Scientist: The target is the transcriptional regulator MraZ from Sphingomonadales: MADRELFEGFALQAVDQKGRVAIPADLRAAAERNSDIRQIVVGLHPFDPCLSAHDLSWSKEKYERLDRKEQQAADRGEDADPRAKRRAFGQVEKAPFDDSGRFVIPPFFRMKAGIQKWALFYGSGETFDIWAPERLMGDPDADPTLREICEYLCQAKGVTL

The starting design is a 63-residue minibinder: SFLEEIFDRFGITEAEKAAFREQFLDDDGNLISAELFRSFGDEEWAEFFRDFREYYGPELAAQ

In silico complex, binder last:
């Protein structure tokens, strides 16, 4: 049984001028327990205007889940979405993180998500999300509780958006 | 070169080129995410530069 450590919790992290940021301790610990390779896979979130990220070991299970969805569609006589695997495996970048948990958010994805000086990390179980606080606070469809968490963290760190 | 052709096609200013090189080239001068960028057609590049100008525009004005 390949049980994974889940990504849980949230934190607001400073992003330096080169786009480097530290993975919050609990998320980093899960990534390190799940994979011996210190890399994260970063892509655009499929539904929210943020990034979705995971450790390298998740990629095989992610493939198997998409493959099962294709089989289920075929069992119902339906066509599978051929773009799902392209998005999940082609439209991502791997970023190594160091002994301190720091990685460079790839500049294409950093720009698309609007991440500037601060990044909100949010564990979502199998993966974690990376938000620009400005984008989250300005999104009318955002989860109100997540917005409250973001506001609390910004106040606690003295961050003005 | 690949980037110079793209810059010319999309009318990228010298200030914008400098910002692009600072952010999207590594310390050795190699294009970061080169495989992704080489997959772009005109529509993807147009969207990219629209987002680029929005994201980096205030920084350019501060200089």
């Amino acid at each position: 049984m390949a049980d994974r450590e889940l990504f849980e919790g949230f934190a607001l992290q400073a992003v330096d001028q080169k786009g480097r940021v530290a993975i919050p301790a609990d998320l980093r610990a899960a990534a390190e327990r799940n994979s011996d390779i210190r890399q994260i896979v970063v892509g655009l979130h499929p539904f929210d205007p943020c990034l979705s990220a995971h450790d390298l070991s998740w990629s095989k299970e992610k493939y198997e889940r998409l493959d099962r969805k294709e089989q289920q569609a075929a069992d119902r006589g339906e066509d599978a979405d051929p773009r799902a695997k392209r998005r999940a495996f082609g439209q991502v970048e791997k970023a190594p993180f160091d002994d301190s948990g720091r990685f460079v958010i790839p500049p294409f994805f950093r720009m698309k998500a609007g991440i500037q000086k601060w990044a909100l990390f949010y564990g979502s179980g199998e993966t974690f999300d990376i938000w620009a606080p400005e984008r989250l606070m300005g999104d009318p469809d955002a989860d109100p509780t997540l917005r409250e968490i973001c506001e609390y963290l910004c106040q606690a760190k003295g961050v003005t958006l | 070169s690949f980037l110079e052709e793209i810059f010319d096609r999309f009318g990228i200013t010298e200030a914008e080129k400098a910002a692009f090189r600072e952010q999207f080239l590594d310390d050795d001068g190699n294009l970061i995410s080169a495989e992704l960028f080489r997959s772009f057609g005109d529509e993807e590049w147009a969207e990219f530069f629209r987002d680029f100008r929005e994201y980096y525009g205030p920084e350019l004005a501060a200089q």

Where do they meet?

Colleague: Mainly along the target helix from P107 to K112. Binder F24, I32, L36, F40, F48 and F52 cover its nonpolar P107, F108 and M111, while binder E47 and D51 pair with its K112. The site extends to target E93 on a strand and a target loop at G114–Q116. All structures and binding effects here, however plausible, are predictions rather than measurements.

Scientist: Binder D51, in helix 4, touches target M111 and forms a salt bridge with K112. Does D51I strengthen binding?

Colleague: No, predicted binding gets weaker. Isoleucine touches both residues, but its salt bridge is gone, as is binder E47's. Nonpolar contact seems a poor substitute for charge pairing here.

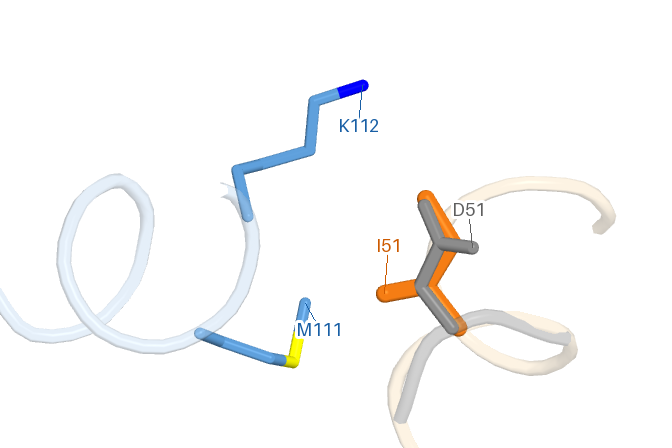
Binder D51I beside target M111 and K112, with the old side chain gray, the new one orange and target residues blue. The close-ups each come from a single predicted structure, whose polar contacts are dashed; the text counts only contacts that most of the models share.

Scientist: Binder loop residue S33 hydrogen-bonds to target E93. What is the expected outcome of S33R?

Colleague: Probably diminished binding. Arginine bonds to the target's V92 backbone and rests against E93 without a salt bridge. Binder Y55 gains target R110, but binder I32 and D51 lose target P107 and M111, respectively, suggesting a shifted fit.

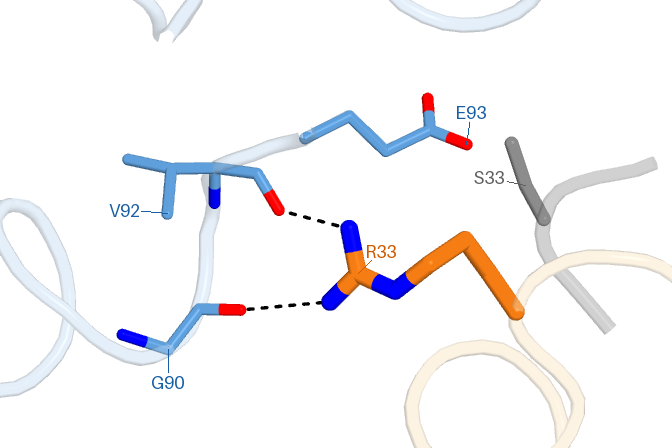
Binder S33R with target G90, V92 and E93.

Scientist: Binder Q23, in helix 2, hydrogen-bonds to target R110, and L36, in helix 3, touches target F108. Is Q23L/S33R/L36F/D51E an improvement or a regression?

Colleague: A large predicted regression, with no reliable bound arrangement. S33R is unfavorable alone, but I can't apportion blame among four mutations.

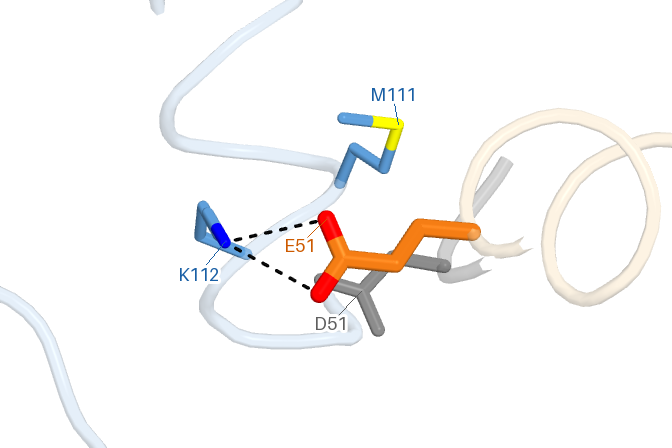
Binder D51E with target M111 and K112.

Scientist: Binder F24, in helix 2, lies against target P107 and F108. Would you expect F24I to help?

Colleague: No, it should hinder engagement severely. The mutant has no convincing placement, perhaps because the smaller, branched side chain can't fill the ring's space.

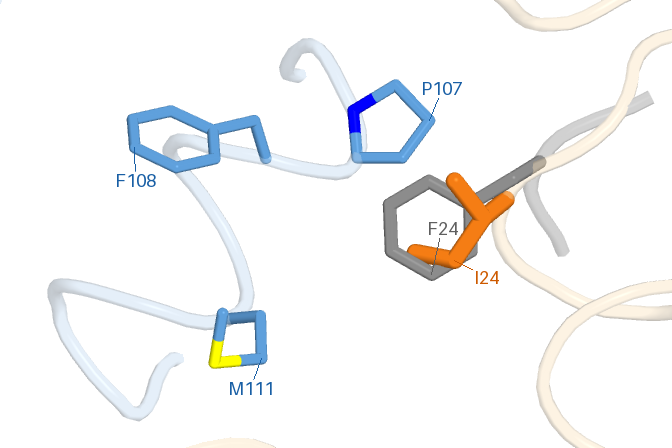
Binder F24I with target P107, F108 and M111.

Scientist: Does binding survive S33K intact, replacing the serine that bonds to target E93?

Colleague: No, it is predicted to weaken. Lysine mirrors arginine, bonding to the target's V92 backbone and touching E93, with the same gain and losses elsewhere. Long positive side chains seem to fit poorly despite the nearby acid.

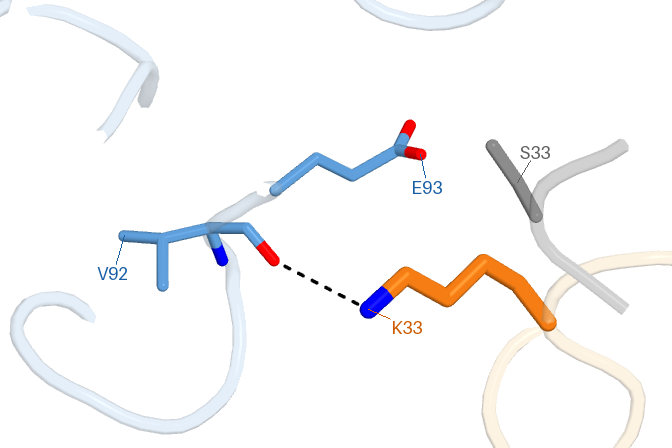
Binder S33K with target V92 and E93.

Scientist: Binder L36 contacts just F108 on the target. Does L36I strengthen binding?

Colleague: Yes, predicted binding strengthens, and this becomes the baseline. Isoleucine reaches target E93 and F109 as well as F108, though binder D51 loses target M111. Branching nearer the backbone probably suits this surface better.

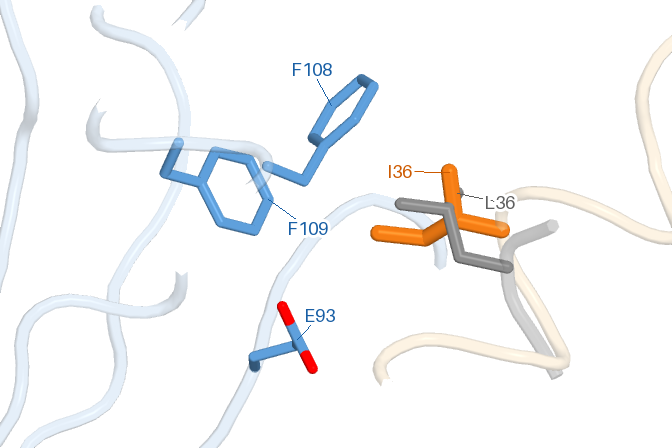
Binder L36I with target E93, F108 and F109.

Scientist: Binder F10, in helix 1, makes no lasting target contact. What should F10H do?

Colleague: Probably leave binding unchanged, so F10 stays. Histidine makes no lasting contact either, which may explain the tolerance. Binder Y55 picks up target R110 without evident benefit.

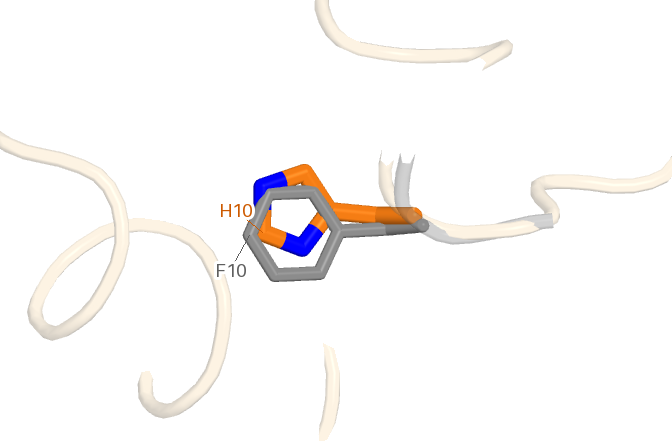
Binder F10H, with no target residue close enough to show.

Scientist: Binder I36 now touches target E93, F108 and F109. Is I36F an improvement or a regression over the baseline?

Colleague: A large regression in predicted binding. Phenylalanine retains only target F108. Its rigid ring probably can't settle where isoleucine does, so extra bulk buys no extra contact.

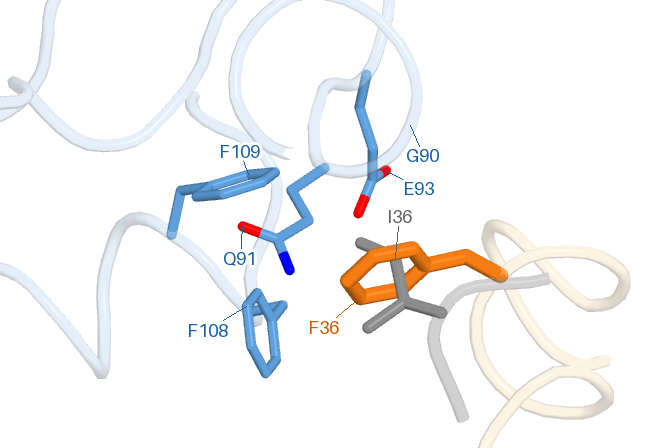
Binder I36F with target G90, Q91, E93, F108 and F109.

Scientist: Would you expect D8E/S33Q/E35N/Y55F to help? Binder D8 and E35 lack stable contacts, and S33 bonds to target E93. Binder Y55, in helix 4, lies against target M111 and G114–Q116, bonding to the I115 backbone.

Colleague: Yes, it should help, and all four mutations join the baseline. Q33 touches target E93, P106 and F108 and hydrogen-bonds to the F108 backbone. F55 keeps the ring's packing and trades the I115 bond for a backbone hydrogen bond with target Q116. E8 and N35 remain unengaged. Positions 33 and 55 are plausible contributors, but neither is isolated.

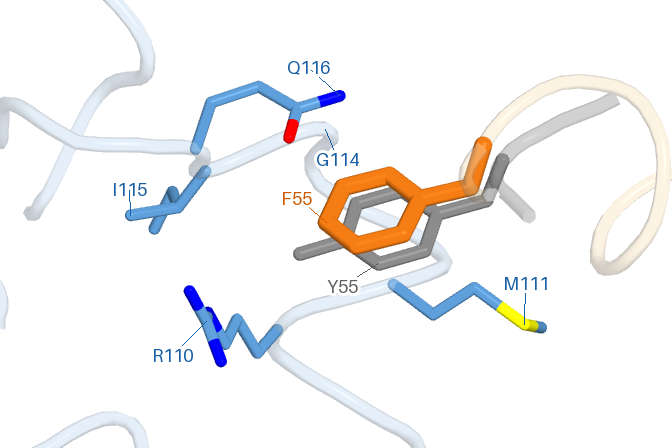
Binder Y55F with target R110, M111 and G114–Q116.

Scientist: Does binding survive I36D/F40Y/F52I/F55N intact? Binder I36 now touches target F108 and F109, loop residue F40 touches target F108, and F52 and F55 share target M111, with F55 also covering the target loop.

Colleague: No, it is predicted to weaken sharply, leaving no dependable complex. Putting a charge against nonpolar rings and removing two aromatic side chains could both contribute.

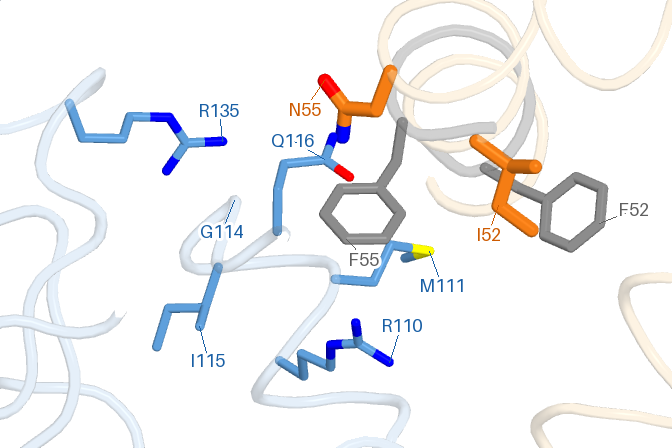
Binder F55N and F52I, overlaid on the earlier design's pose, with target residues including M111 and G114–Q116.

Scientist: Does trimming binder I36 beside target F108 and F109, with I36A, strengthen binding?

Colleague: No, modelled binding gets weaker. Alanine keeps target F108 but loses F109, presumably because a methyl group is too short to span both.

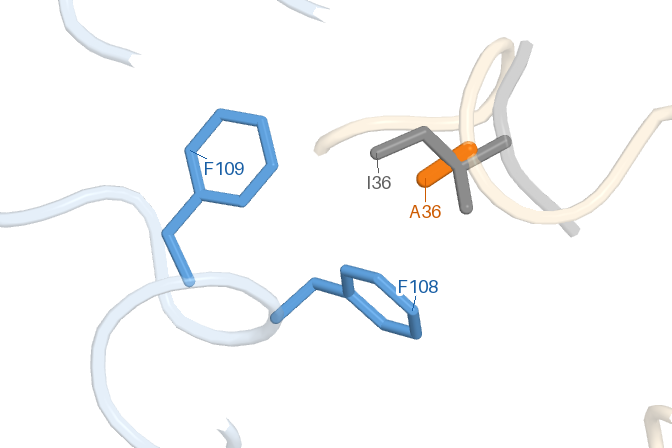
Binder I36A with target F108 and F109.

Scientist: Binder S39, in helix 3, has no persistent target partner. What is the expected outcome of S39A?

Colleague: Probably greatly diminished binding, with no trustworthy placement. The contacts don't explain it, though the hydroxyl might support the binder's own shape.

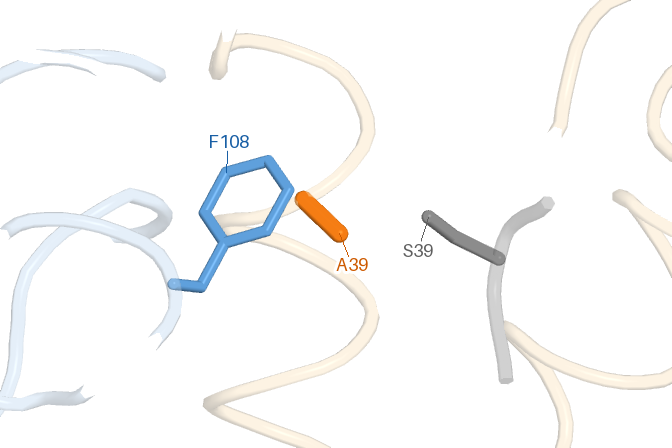
Binder S39A, overlaid on the earlier design's pose, with target F108.

Scientist: In this baseline, binder E22 in helix 2 hydrogen-bonds to target Q17. Is E22D an improvement or a regression?

Colleague: Neither; it is predicted to perform on par, so E22 stays. Aspartate instead makes a salt bridge and a backbone hydrogen bond with target K18, apparently an even exchange.

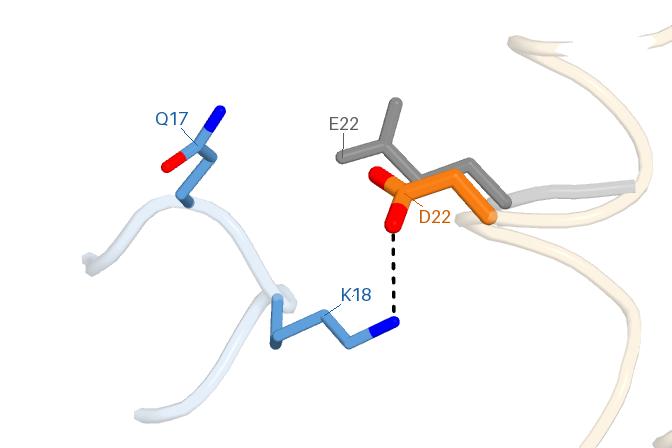
Binder E22D with target Q17 and K18.

Scientist: Binder E47, in helix 4, forms a salt bridge with target K112. Would you expect E47P to help?

Colleague: No, it should badly hinder engagement, and no clear binding mode emerges. Proline removes the charge and lacks the backbone NH that helices use for hydrogen bonding. Either could matter.

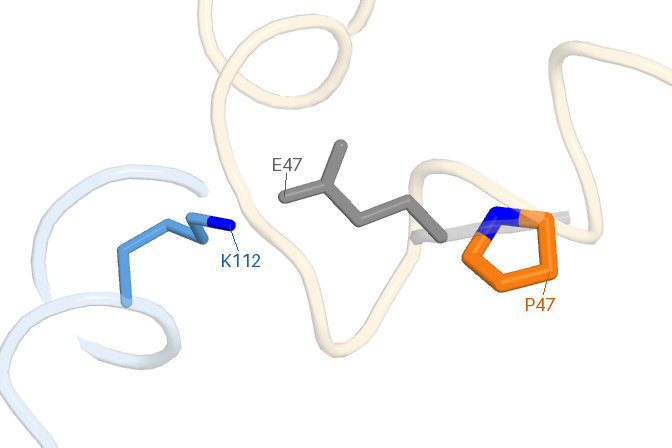
Binder E47P, overlaid on the earlier design's pose, with target K112.

Scientist: Does binding survive I32V/Q33L/F40T/F52M intact? Binder I32, F40 and F52 touch target P107, F108 and M111, respectively, while Q33 spans target E93, P106 and F108.

Colleague: No, predicted binding falls steeply, and the binder's position becomes uncertain. Leucine can't make glutamine's side-chain hydrogen bond, and the other changes may thin the packing, but their effects are inseparable here.

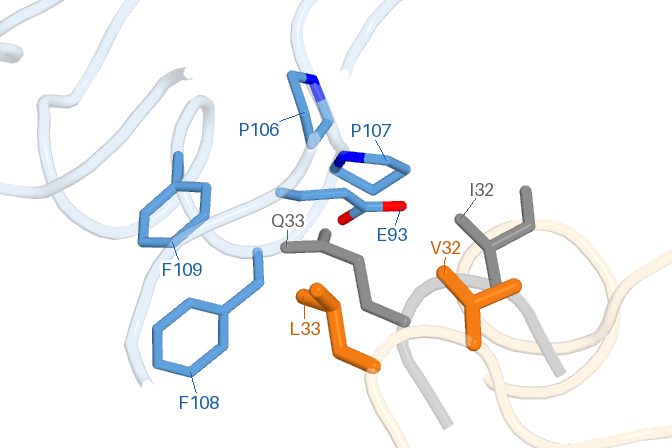
Binder Q33L and I32V with target E93 and P106–F109.

Scientist: Binder A19, in helix 2, doesn't consistently touch the target. Does A19V strengthen binding?

Colleague: Yes, it strengthens computed binding and joins the baseline. Valine has no consistent target contact either, so the contacts offer no explanation. Better packing within the binder is one guess.

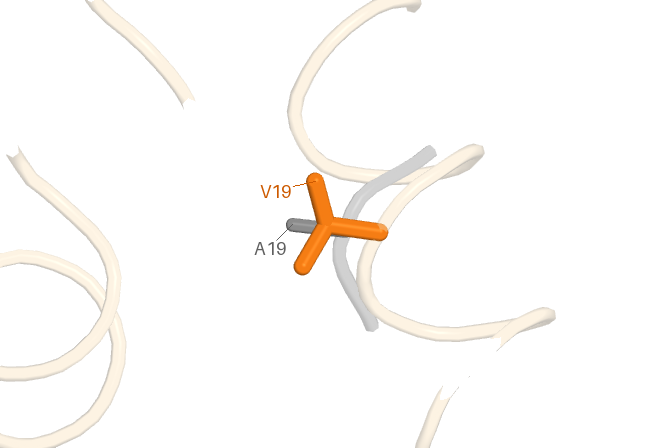
Binder A19V, with no target residue close enough to show.

Scientist: What do you expect from I12L/Q23M/I36F/F55Y? Binder loop residue I12 has no regular partner, Q23 now bonds to the target's Q17 backbone, I36 touches target F108 and F109, and F55 covers target R110, M111 and G114–Q116.

Colleague: Probably much diminished binding. L12 stays unengaged, M23 loses the bond and only grazes target P107 and R110, and F36 keeps just target F108. Y55 loses target R110 and bonds to the I115 backbone instead of Q116. Binder Q33 and D51 also lose packing against target F108 and M111, respectively. I36F is a suspect, given its effect alone, but the others may contribute.

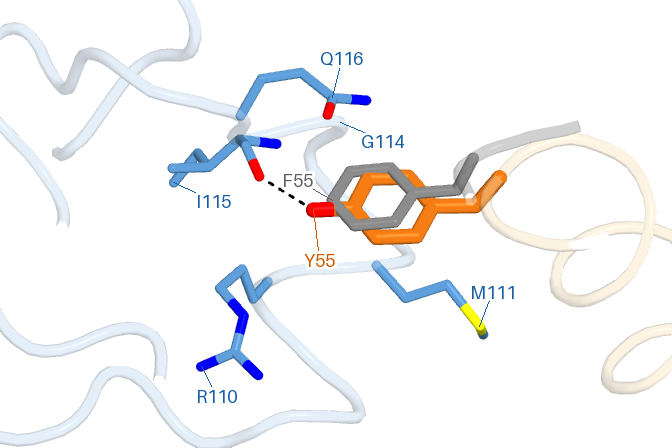
Binder F55Y with target R110, M111 and G114–Q116.

Scientist: Binder Q23, I36 and F55 have those same baseline contacts, while F52 only brushes target M111. Is Q23T/I36W/F52M/F55A an improvement or a regression?

Colleague: A large predicted regression, without a credible bound structure. Tryptophan may crowd position 36 and alanine removes the ring at 55, though neither is established as the cause.

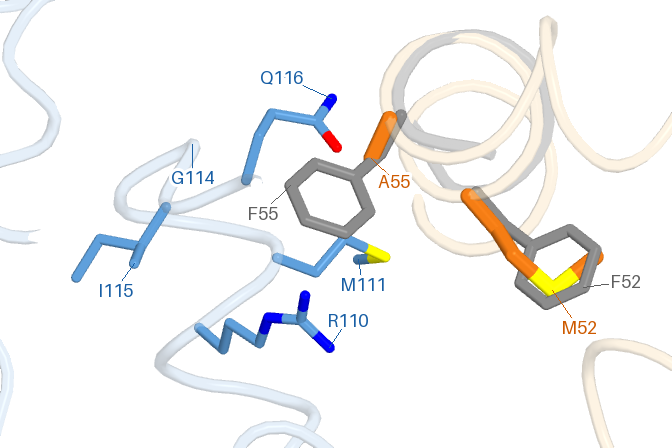
Binder F55A and F52M, overlaid on the earlier design's pose, with target R110, M111 and G114–Q116.

Scientist: Which design comes out best overall?

Colleague: The one carrying D8E/A19V/S33Q/E35N/L36I/Y55F, predicted to bind far better than the start, with a confidently modelled interface: SFLEEIFERFGITEAEKAVFREQFLDDDGNLIQANIFRSFGDEEWAEFFRDFREFYGPELAAQ

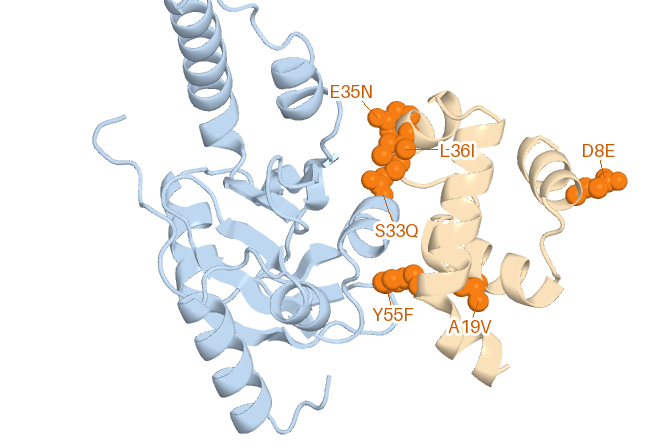
The final complex, with the target pale blue, the binder pale orange and side chains that differ from the start as orange spheres.

Scientist: So what does this target want from a binder?

Colleague: The predictions favor a closely fitted nonpolar surface over the target helix. Binder F24 and I32 cover target P107; binder I36, F37, F40 and F48 surround target F108; and binder F48 and F55 meet target M111, with F55's ring extending over the neighboring loop. Shape matters: phenylalanine beats isoleucine at 24, while isoleucine beats leucine, alanine and phenylalanine at 36.

Around that core, they favor acidic binder residues at 47 and 51 facing target K112. The best design also has neutral glutamines at 23 and 33 bonding to the target backbone. The predictions discourage long positive side chains at 33, proline at 47 and replacing several interface aromatics together. They also prefer valine at 19 and serine at 39 over alanine, so residues without lasting target contacts aren't automatically free to change.